The binder covered a surface of helices and loops on its target, a Panacea domain-containing protein from Bacillales, where aromatic side chains lay among polar and charged ones. The binder was a nanobody, numbered here sequentially rather than by an antibody scheme. All structures and binding outcomes were computed, and none was measured.

Target sequence: MTLNKNGRFNASEVAAYIVQKFNEKGMYLDHLKLQKILYFITLDWVREYGEYPYKQATEMWKLGPVVRSVYSEYRTNGYSQIVEQPTTLIVNNDGMRFGKHEVANFDLPESALVDKVISKYGEMNSFDLVDITHDHSPWKRKEEDIRSGVSNIEYTFDDYQEAINELKW

Starting binder sequence: EVQLVESGGGQVETGGSLRLSCQASGSGFSGYIAAWFRQRPGKEREFVATIASDGGYATYGSSVKGRFTISRDNAKSTVYLQMNSLKPEDTAVYYCYAATLEEYSWGQGTQVTVSS

Folding the sequences together gives this model.
């Protein structure tokens, strides 16, 4: 796993924001959808700002893009509805504690961008979202390797630019 | 990993009903999202229904909503699709599907034919 950039957030903070927004809107969220929403946020963020929204890399898995640290944190939920962010081990400069990550504190233009992504994809079923990510050229180009078990395949900045050009408006 | 076997397909008249079953074997089925997909002749596979791993939430494709019901019994490692008010357009091979972020499995499919 590679930490590519000094993105302003941790992916877990963005995931917490997504959980909060799904609750506010009364929409169904599972772990599969959570990971896809993170990916679509990254695409729009890179398009708008030319940089990553969070520090963690996104990997190419059999069911599409995954942020591994978020995967580890949300494993305890299985694939039932996510109704709250998990309590997890948080490591920072002051040590380790069990708790919940802070919710990402977006400024107004940032929250508008993220909320638009959530509105666009949030009511789609999780497998339709997976299919969209599979149809993006970066994942499709790696499909044989992914299905044969090659691990640690990460999206690059160029991969995101390619996928952005494939988004449907 | 799980293996999936569908049953319950067959011929039925328009307006009729049919119940598909999908038996899972292997470990951990209760940890998977389950779904049904279908493939009409000459068409791409399309989503029919999905159900959360605990059975607590289901969603449906627009063409089947209100007519089809997905359910699961984790104690029996089984997923069901109750198909009511069947139309000739529902004629397809129906596939059971189970997935996590890490792994997925497809059944071999069962043919449903709706005659006019």

In the starting model, target Phe127 was surrounded by binder residues from the framework and all three CDR loops. CDR2 lay against target Tyr28, Tyr79 and Ser80, while CDR3 reached target Leu32, Trp61, Tyr71 and Arg147.

## Trial 1: position 97

With tryptophan in place of Tyr97 in CDR3, the binder tied with the starting design on predicted affinity. Both rings rested on target Phe127. Binder Trp106 gained contact with that residue while Ile33, Ala35 and Ala99 lost it, possibly an even exchange. The edit was not kept.

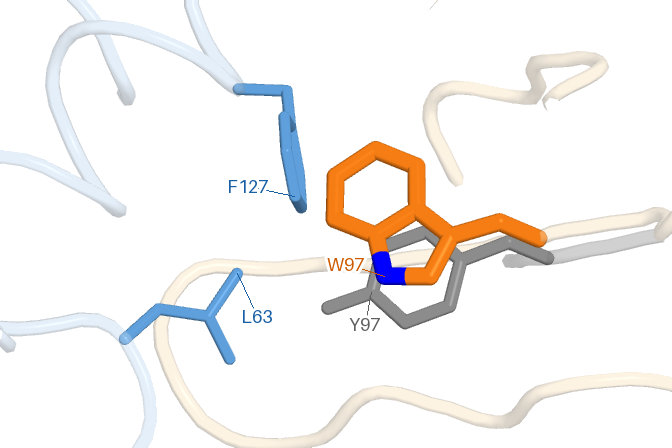
Tryptophan (orange) in place of binder Tyr97 (gray), with target Leu63 and Phe127 (blue). Dashes in these pictures mark polar contacts in a single prediction; some don't hold up in repeat predictions, and the text doesn't count them.

## Trial 2: position 100

Arginine in place of Thr100 in CDR3 gave much looser predicted binding than the running best. Threonine had lain against target Tyr79, where a long, charged side chain may not have fitted. The variant could not be placed reliably, so its contacts were unknown.

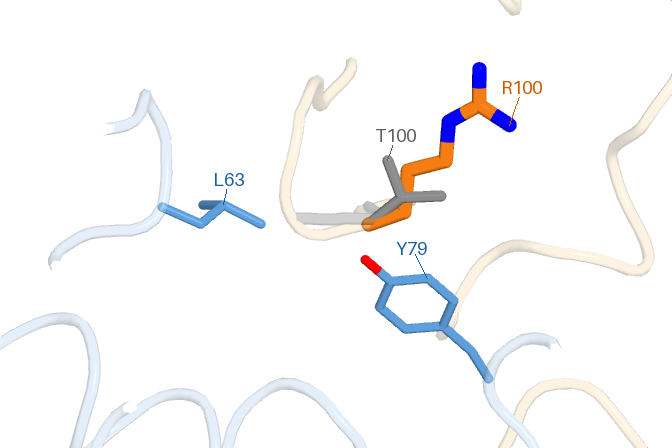
Arginine in place of binder Thr100, with target Leu63 and Tyr79.

## Trial 3: position 50

Tryptophan in place of Thr50 in CDR2 seemed to hurt modelled binding badly. Threonine had been one of the side chains around target Phe127. No dependable complex emerged with tryptophan, perhaps because its double ring overfilled that space.

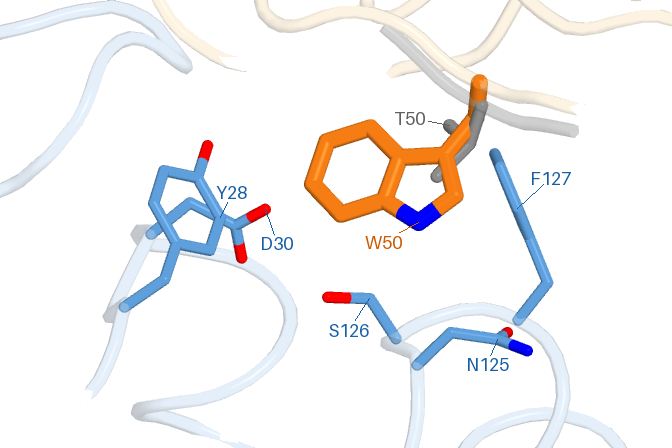
Tryptophan in place of binder Thr50, with target Tyr28, Asp30, Asn125, Ser126 and Phe127.

## Trial 4: positions 33 and 50

Tyrosine in place of Ile33 in CDR1, with phenylalanine in place of Thr50, was expected to lower affinity sharply. Both original residues had touched target Phe127, and isoleucine also met target Leu32 and Tyr79. The variant's binding geometry was uncertain. Crowding by the added rings was plausible, but neither edit could be blamed alone.

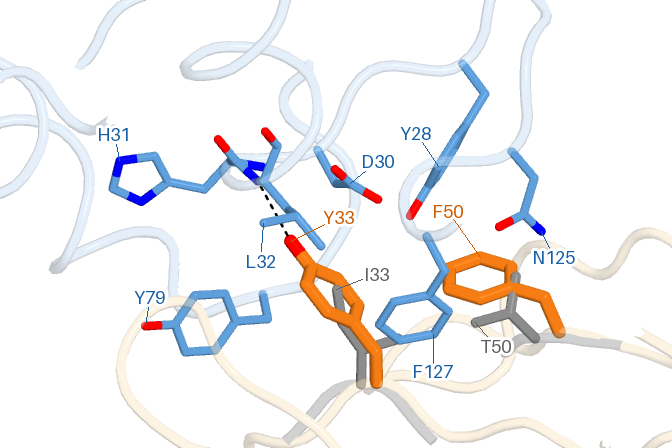
Tyrosine and phenylalanine in place of binder Ile33 and Thr50, with target residues including Leu32, Tyr79 and Phe127.

## Trial 5: position 101

When the binder carried tyrosine in place of Leu101, predicted binding became far looser. This CDR3 leucine had nestled among target His31, Leu32, Gln35, Trp61, Val66, Tyr71 and Tyr79, with its backbone hydrogen-bonded to the last. The variant had no trustworthy placement, suggesting that the pocket did not suit a larger, hydroxyl-bearing ring.

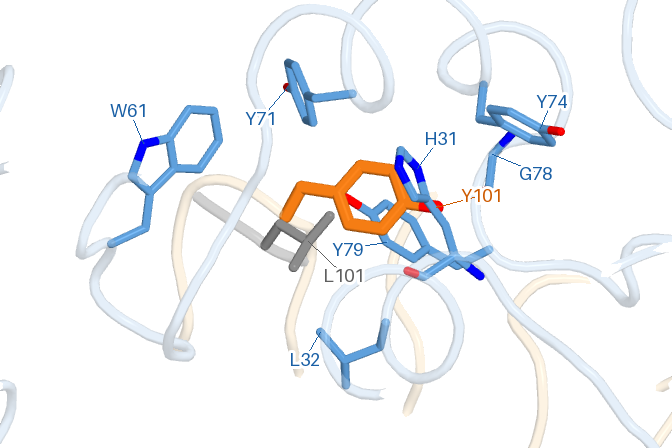
Tyrosine in place of binder Leu101, overlaid on the earlier design's pose, with target residues including His31, Leu32, Trp61, Tyr71 and Tyr79.

## Trial 6: position 35

Against the running best, glutamine in place of Ala35 in CDR1 lost on predicted affinity. Both side chains touched target Phe127, so the contacts did not explain the loss. Burying a polar amide beside that ring may have been costly.

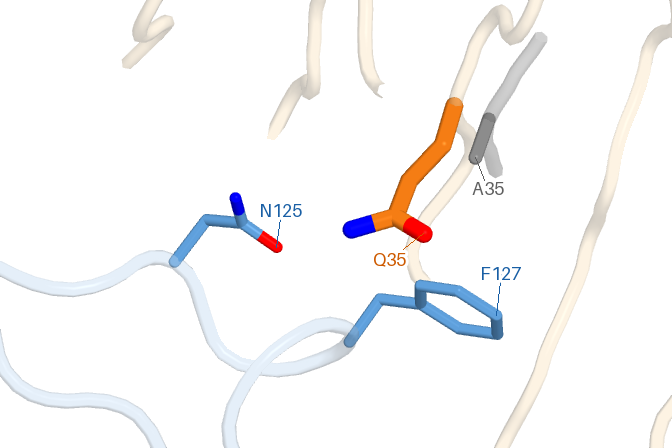
Glutamine in place of binder Ala35, with target Asn125 and Phe127.

## Trial 7: position 101

The binder with isoleucine in place of Leu101 was computed to bind far more loosely. Leucine had filled the pocket lined by target Leu32, Trp61 and Tyr79, whereas its isomer yielded no convincing complex. Isoleucine branches nearer the backbone, so the pocket probably depended on shape as well as hydrophobicity.

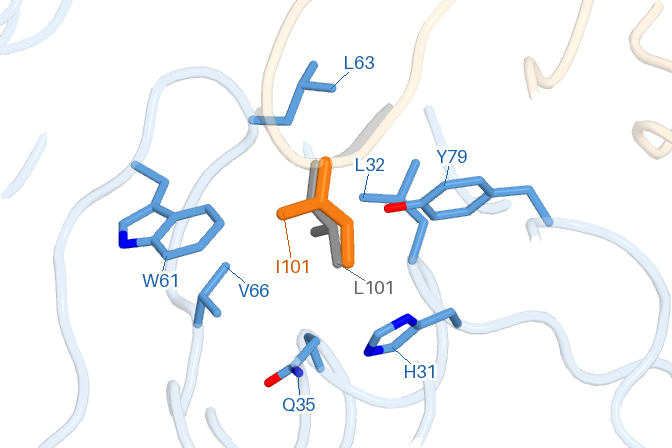
Isoleucine in place of binder Leu101, with target residues including Leu32, Trp61, Val66 and Tyr79.

## Trial 8: position 99

Tryptophan in place of Ala99 in CDR3 appeared to damage predicted binding severely. Alanine had sat against target Phe127, probably with little room for a bulky replacement, although the variant's position on the target was unresolved. The starting design remained the running best.

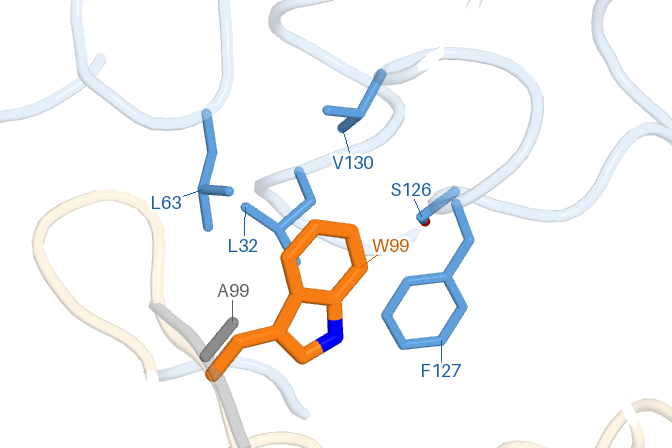
Tryptophan in place of binder Ala99, with target Leu32, Leu63, Ser126, Phe127 and Val130.

## Trial 9: position 50

Glutamate in place of Thr50 in the binder was expected to raise affinity greatly, and this variant became the running best. Glutamate preserved the contact with target Phe127 but approached the like charge of target Asp30, while binder Ser53 and Asp54 lost hydrogen bonds to target Ser80. These changes did not explain the gain. A flexible, polar side chain may have suited the surface around target Ser126 better than threonine or the rings tried earlier.

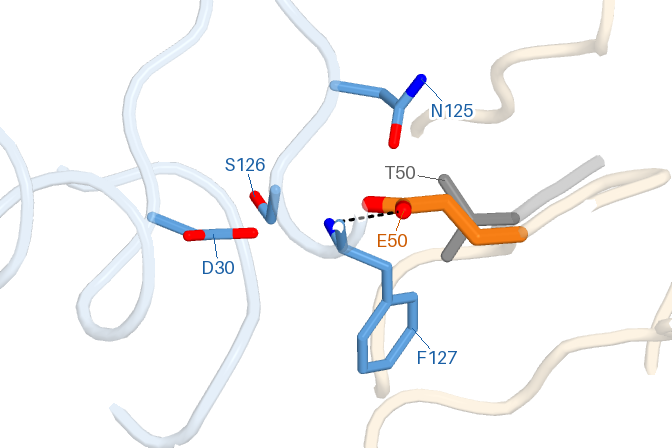
Glutamate in place of binder Thr50, with target Asp30, Asn125, Ser126 and Phe127.

## Trial 10: positions 52 and 53

Introducing serine in place of Ala52 and alanine in place of Ser53 in CDR2 tightened predicted binding, and both edits were carried forward. Binder Ser52 settled against target Tyr28, which alanine had only grazed. Binder Ala53 gave up serine's hydrogen bonds to the backbone of target Tyr79 and Ser80, but kept the packing and backbone-to-backbone bond with Tyr79.

Elsewhere, binder Asp54 gained hydrogen bonds to target Ser80, and binder Leu101 lost touch with target Val66. Neither edit could be credited separately.

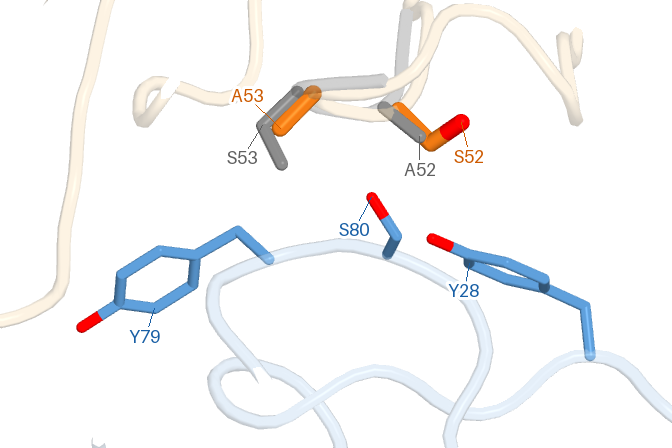
Serine and alanine in place of binder Ala52 and Ser53, with target Tyr28, Tyr79 and Ser80.

## Trial 11: position 52

Against the running best, the binder with isoleucine in place of Ser52 lost heavily on predicted affinity. Isoleucine reached target Ser80 and Gln81 as well as Tyr28. However, binder Glu50 lost a hydrogen bond to target Ser126, and binder Asp54 lost its backbone bond to target Ser80. The added bulk may have displaced CDR2.

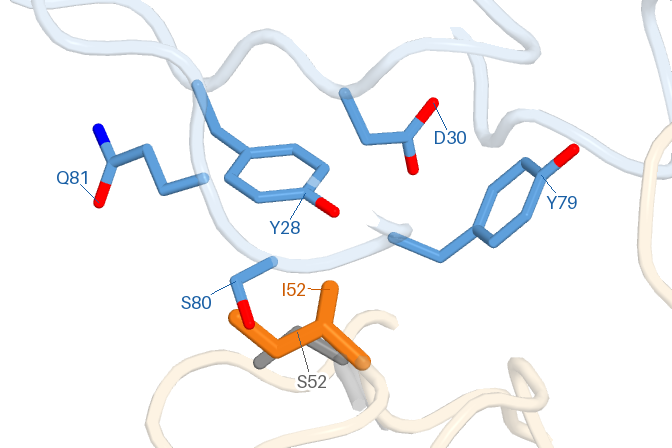
Isoleucine in place of binder Ser52, with target Tyr28, Asp30, Tyr79, Ser80 and Gln81.

## Trial 12: position 97

Tryptophan in place of Tyr97, now alongside the CDR2 edits, gave tighter predicted binding and joined the running best. The larger ring touched target Ser126 in addition to Phe127. Binder Trp106 gained contact with target Phe127 as binder Ile33, Ala35 and Glu50 lost it, and Ile33 met target Ser126 instead. Because the same edit had tied earlier, its benefit apparently depended on the altered CDR2.

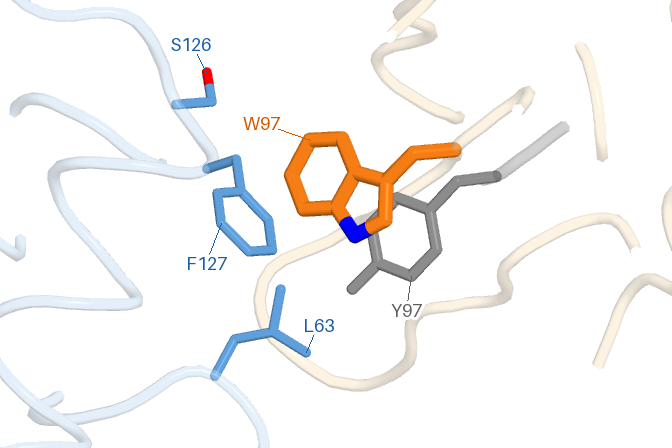
Tryptophan in place of binder Tyr97, with target Leu63, Ser126 and Phe127.

## Trial 13: positions 53 and 104

Asparagine in place of Ala53 in CDR2, with glutamate in place of Tyr104 in CDR3, seemed to do little to modelled binding, and neither was kept. Asparagine added hydrogen bonds to the backbone of target Tyr79 and Ser80. Glutamate stayed against target Leu63 and replaced a hydrogen bond to target Arg147 with a salt bridge.

Meanwhile, binder Asp54 lost its hydrogen bonds to target Ser80, and binder Ser52 shifted from target Tyr28 to Ser80. Gains and losses may have cancelled.

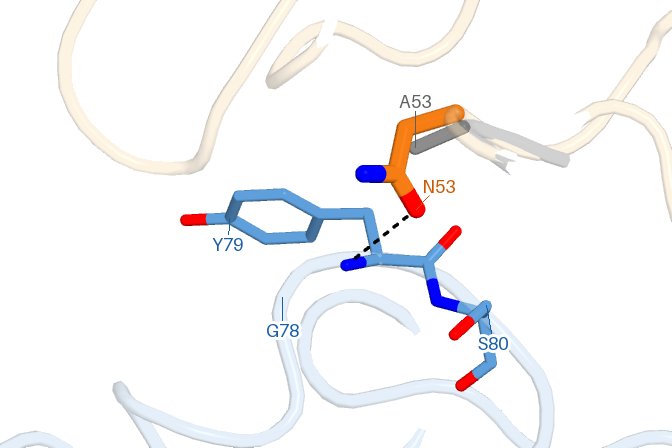
Asparagine in place of binder Ala53, with target Gly78, Tyr79 and Ser80.

## Trial 14: position 52

Valine in place of Ser52 in the binder was expected to lower affinity steeply. Valine retained contact with target Tyr28 and added Ser80. Binder Ile33 moved from target Ser126 to Asp30, and framework Arg45 reached target Phe127. As with isoleucine, a branched, nonpolar side chain here may have disturbed the wider fit.

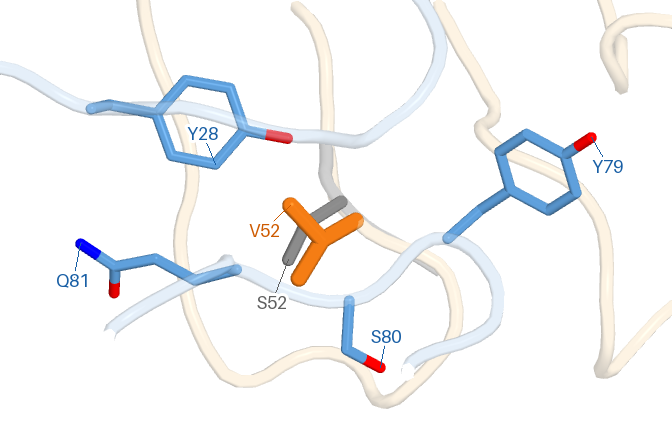
Valine in place of binder Ser52, with target Tyr28, Tyr79, Ser80 and Gln81.

## Trial 15: position 57

With phenylalanine in place of Tyr57 in CDR2, predicted binding held about steady. Either ring leaned on target Tyr28, suggesting that the hydroxyl contributed little. The edit was not kept.

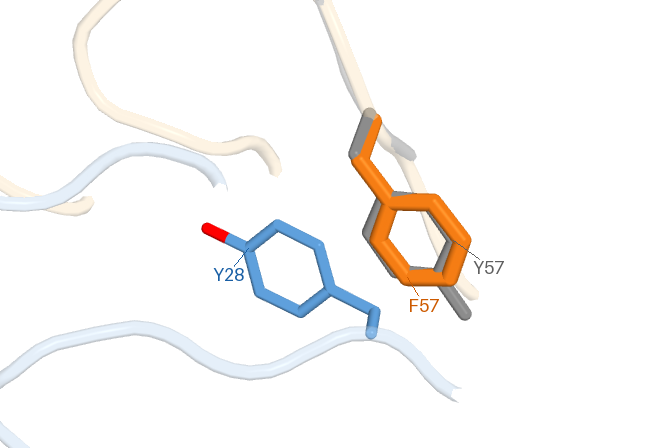
Phenylalanine in place of binder Tyr57, with target Tyr28.

## The final design

The overall best design came from trial 12 and was predicted to bind far better than the start, with a confidently modelled interface. Its new residues were Glu50, Ser52, Ala53 and Trp97.

Final binder sequence: EVQLVESGGGQVETGGSLRLSCQASGSGFSGYIAAWFRQRPGKEREFVAEISADGGYATYGSSVKGRFTISRDNAKSTVYLQMNSLKPEDTAVYYCWAATLEEYSWGQGTQVTVSS

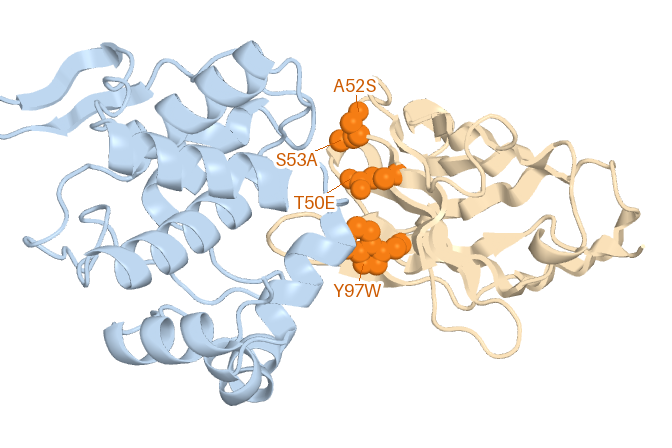
The final complex, with the target pale blue, the binder pale orange and the changed side chains as orange spheres.

## What the predictions favored

The predictions favored leucine at binder position 101, in the pocket around target Leu32, Trp61 and Tyr79, supported by binder Thr100. Nearby in the final model, binder Glu102, Glu103 and Tyr104 made polar contacts with target Tyr71, Lys62 and Arg147, respectively. Target Phe127 was enclosed by binder Phe37, Trp97 and Trp106, although tryptophan at 97 helped only after CDR2 had changed.

In CDR2, they favored glutamate at 50, which ended up hydrogen-bonded to target Ser126, and the small pair Ser52 and Ala53. Backbone pairing with target Tyr79 and hydrogen bonds from binder Asp54 to target Ser80 held this loop, and either tyrosine or phenylalanine served at 57.

They disfavored tryptophan at binder positions 50 or 99, paired aromatics at 33 and 50, glutamine at 35, arginine at 100, and tyrosine or isoleucine at 101. Valine and isoleucine at 52 also fared poorly, despite touching more of the target.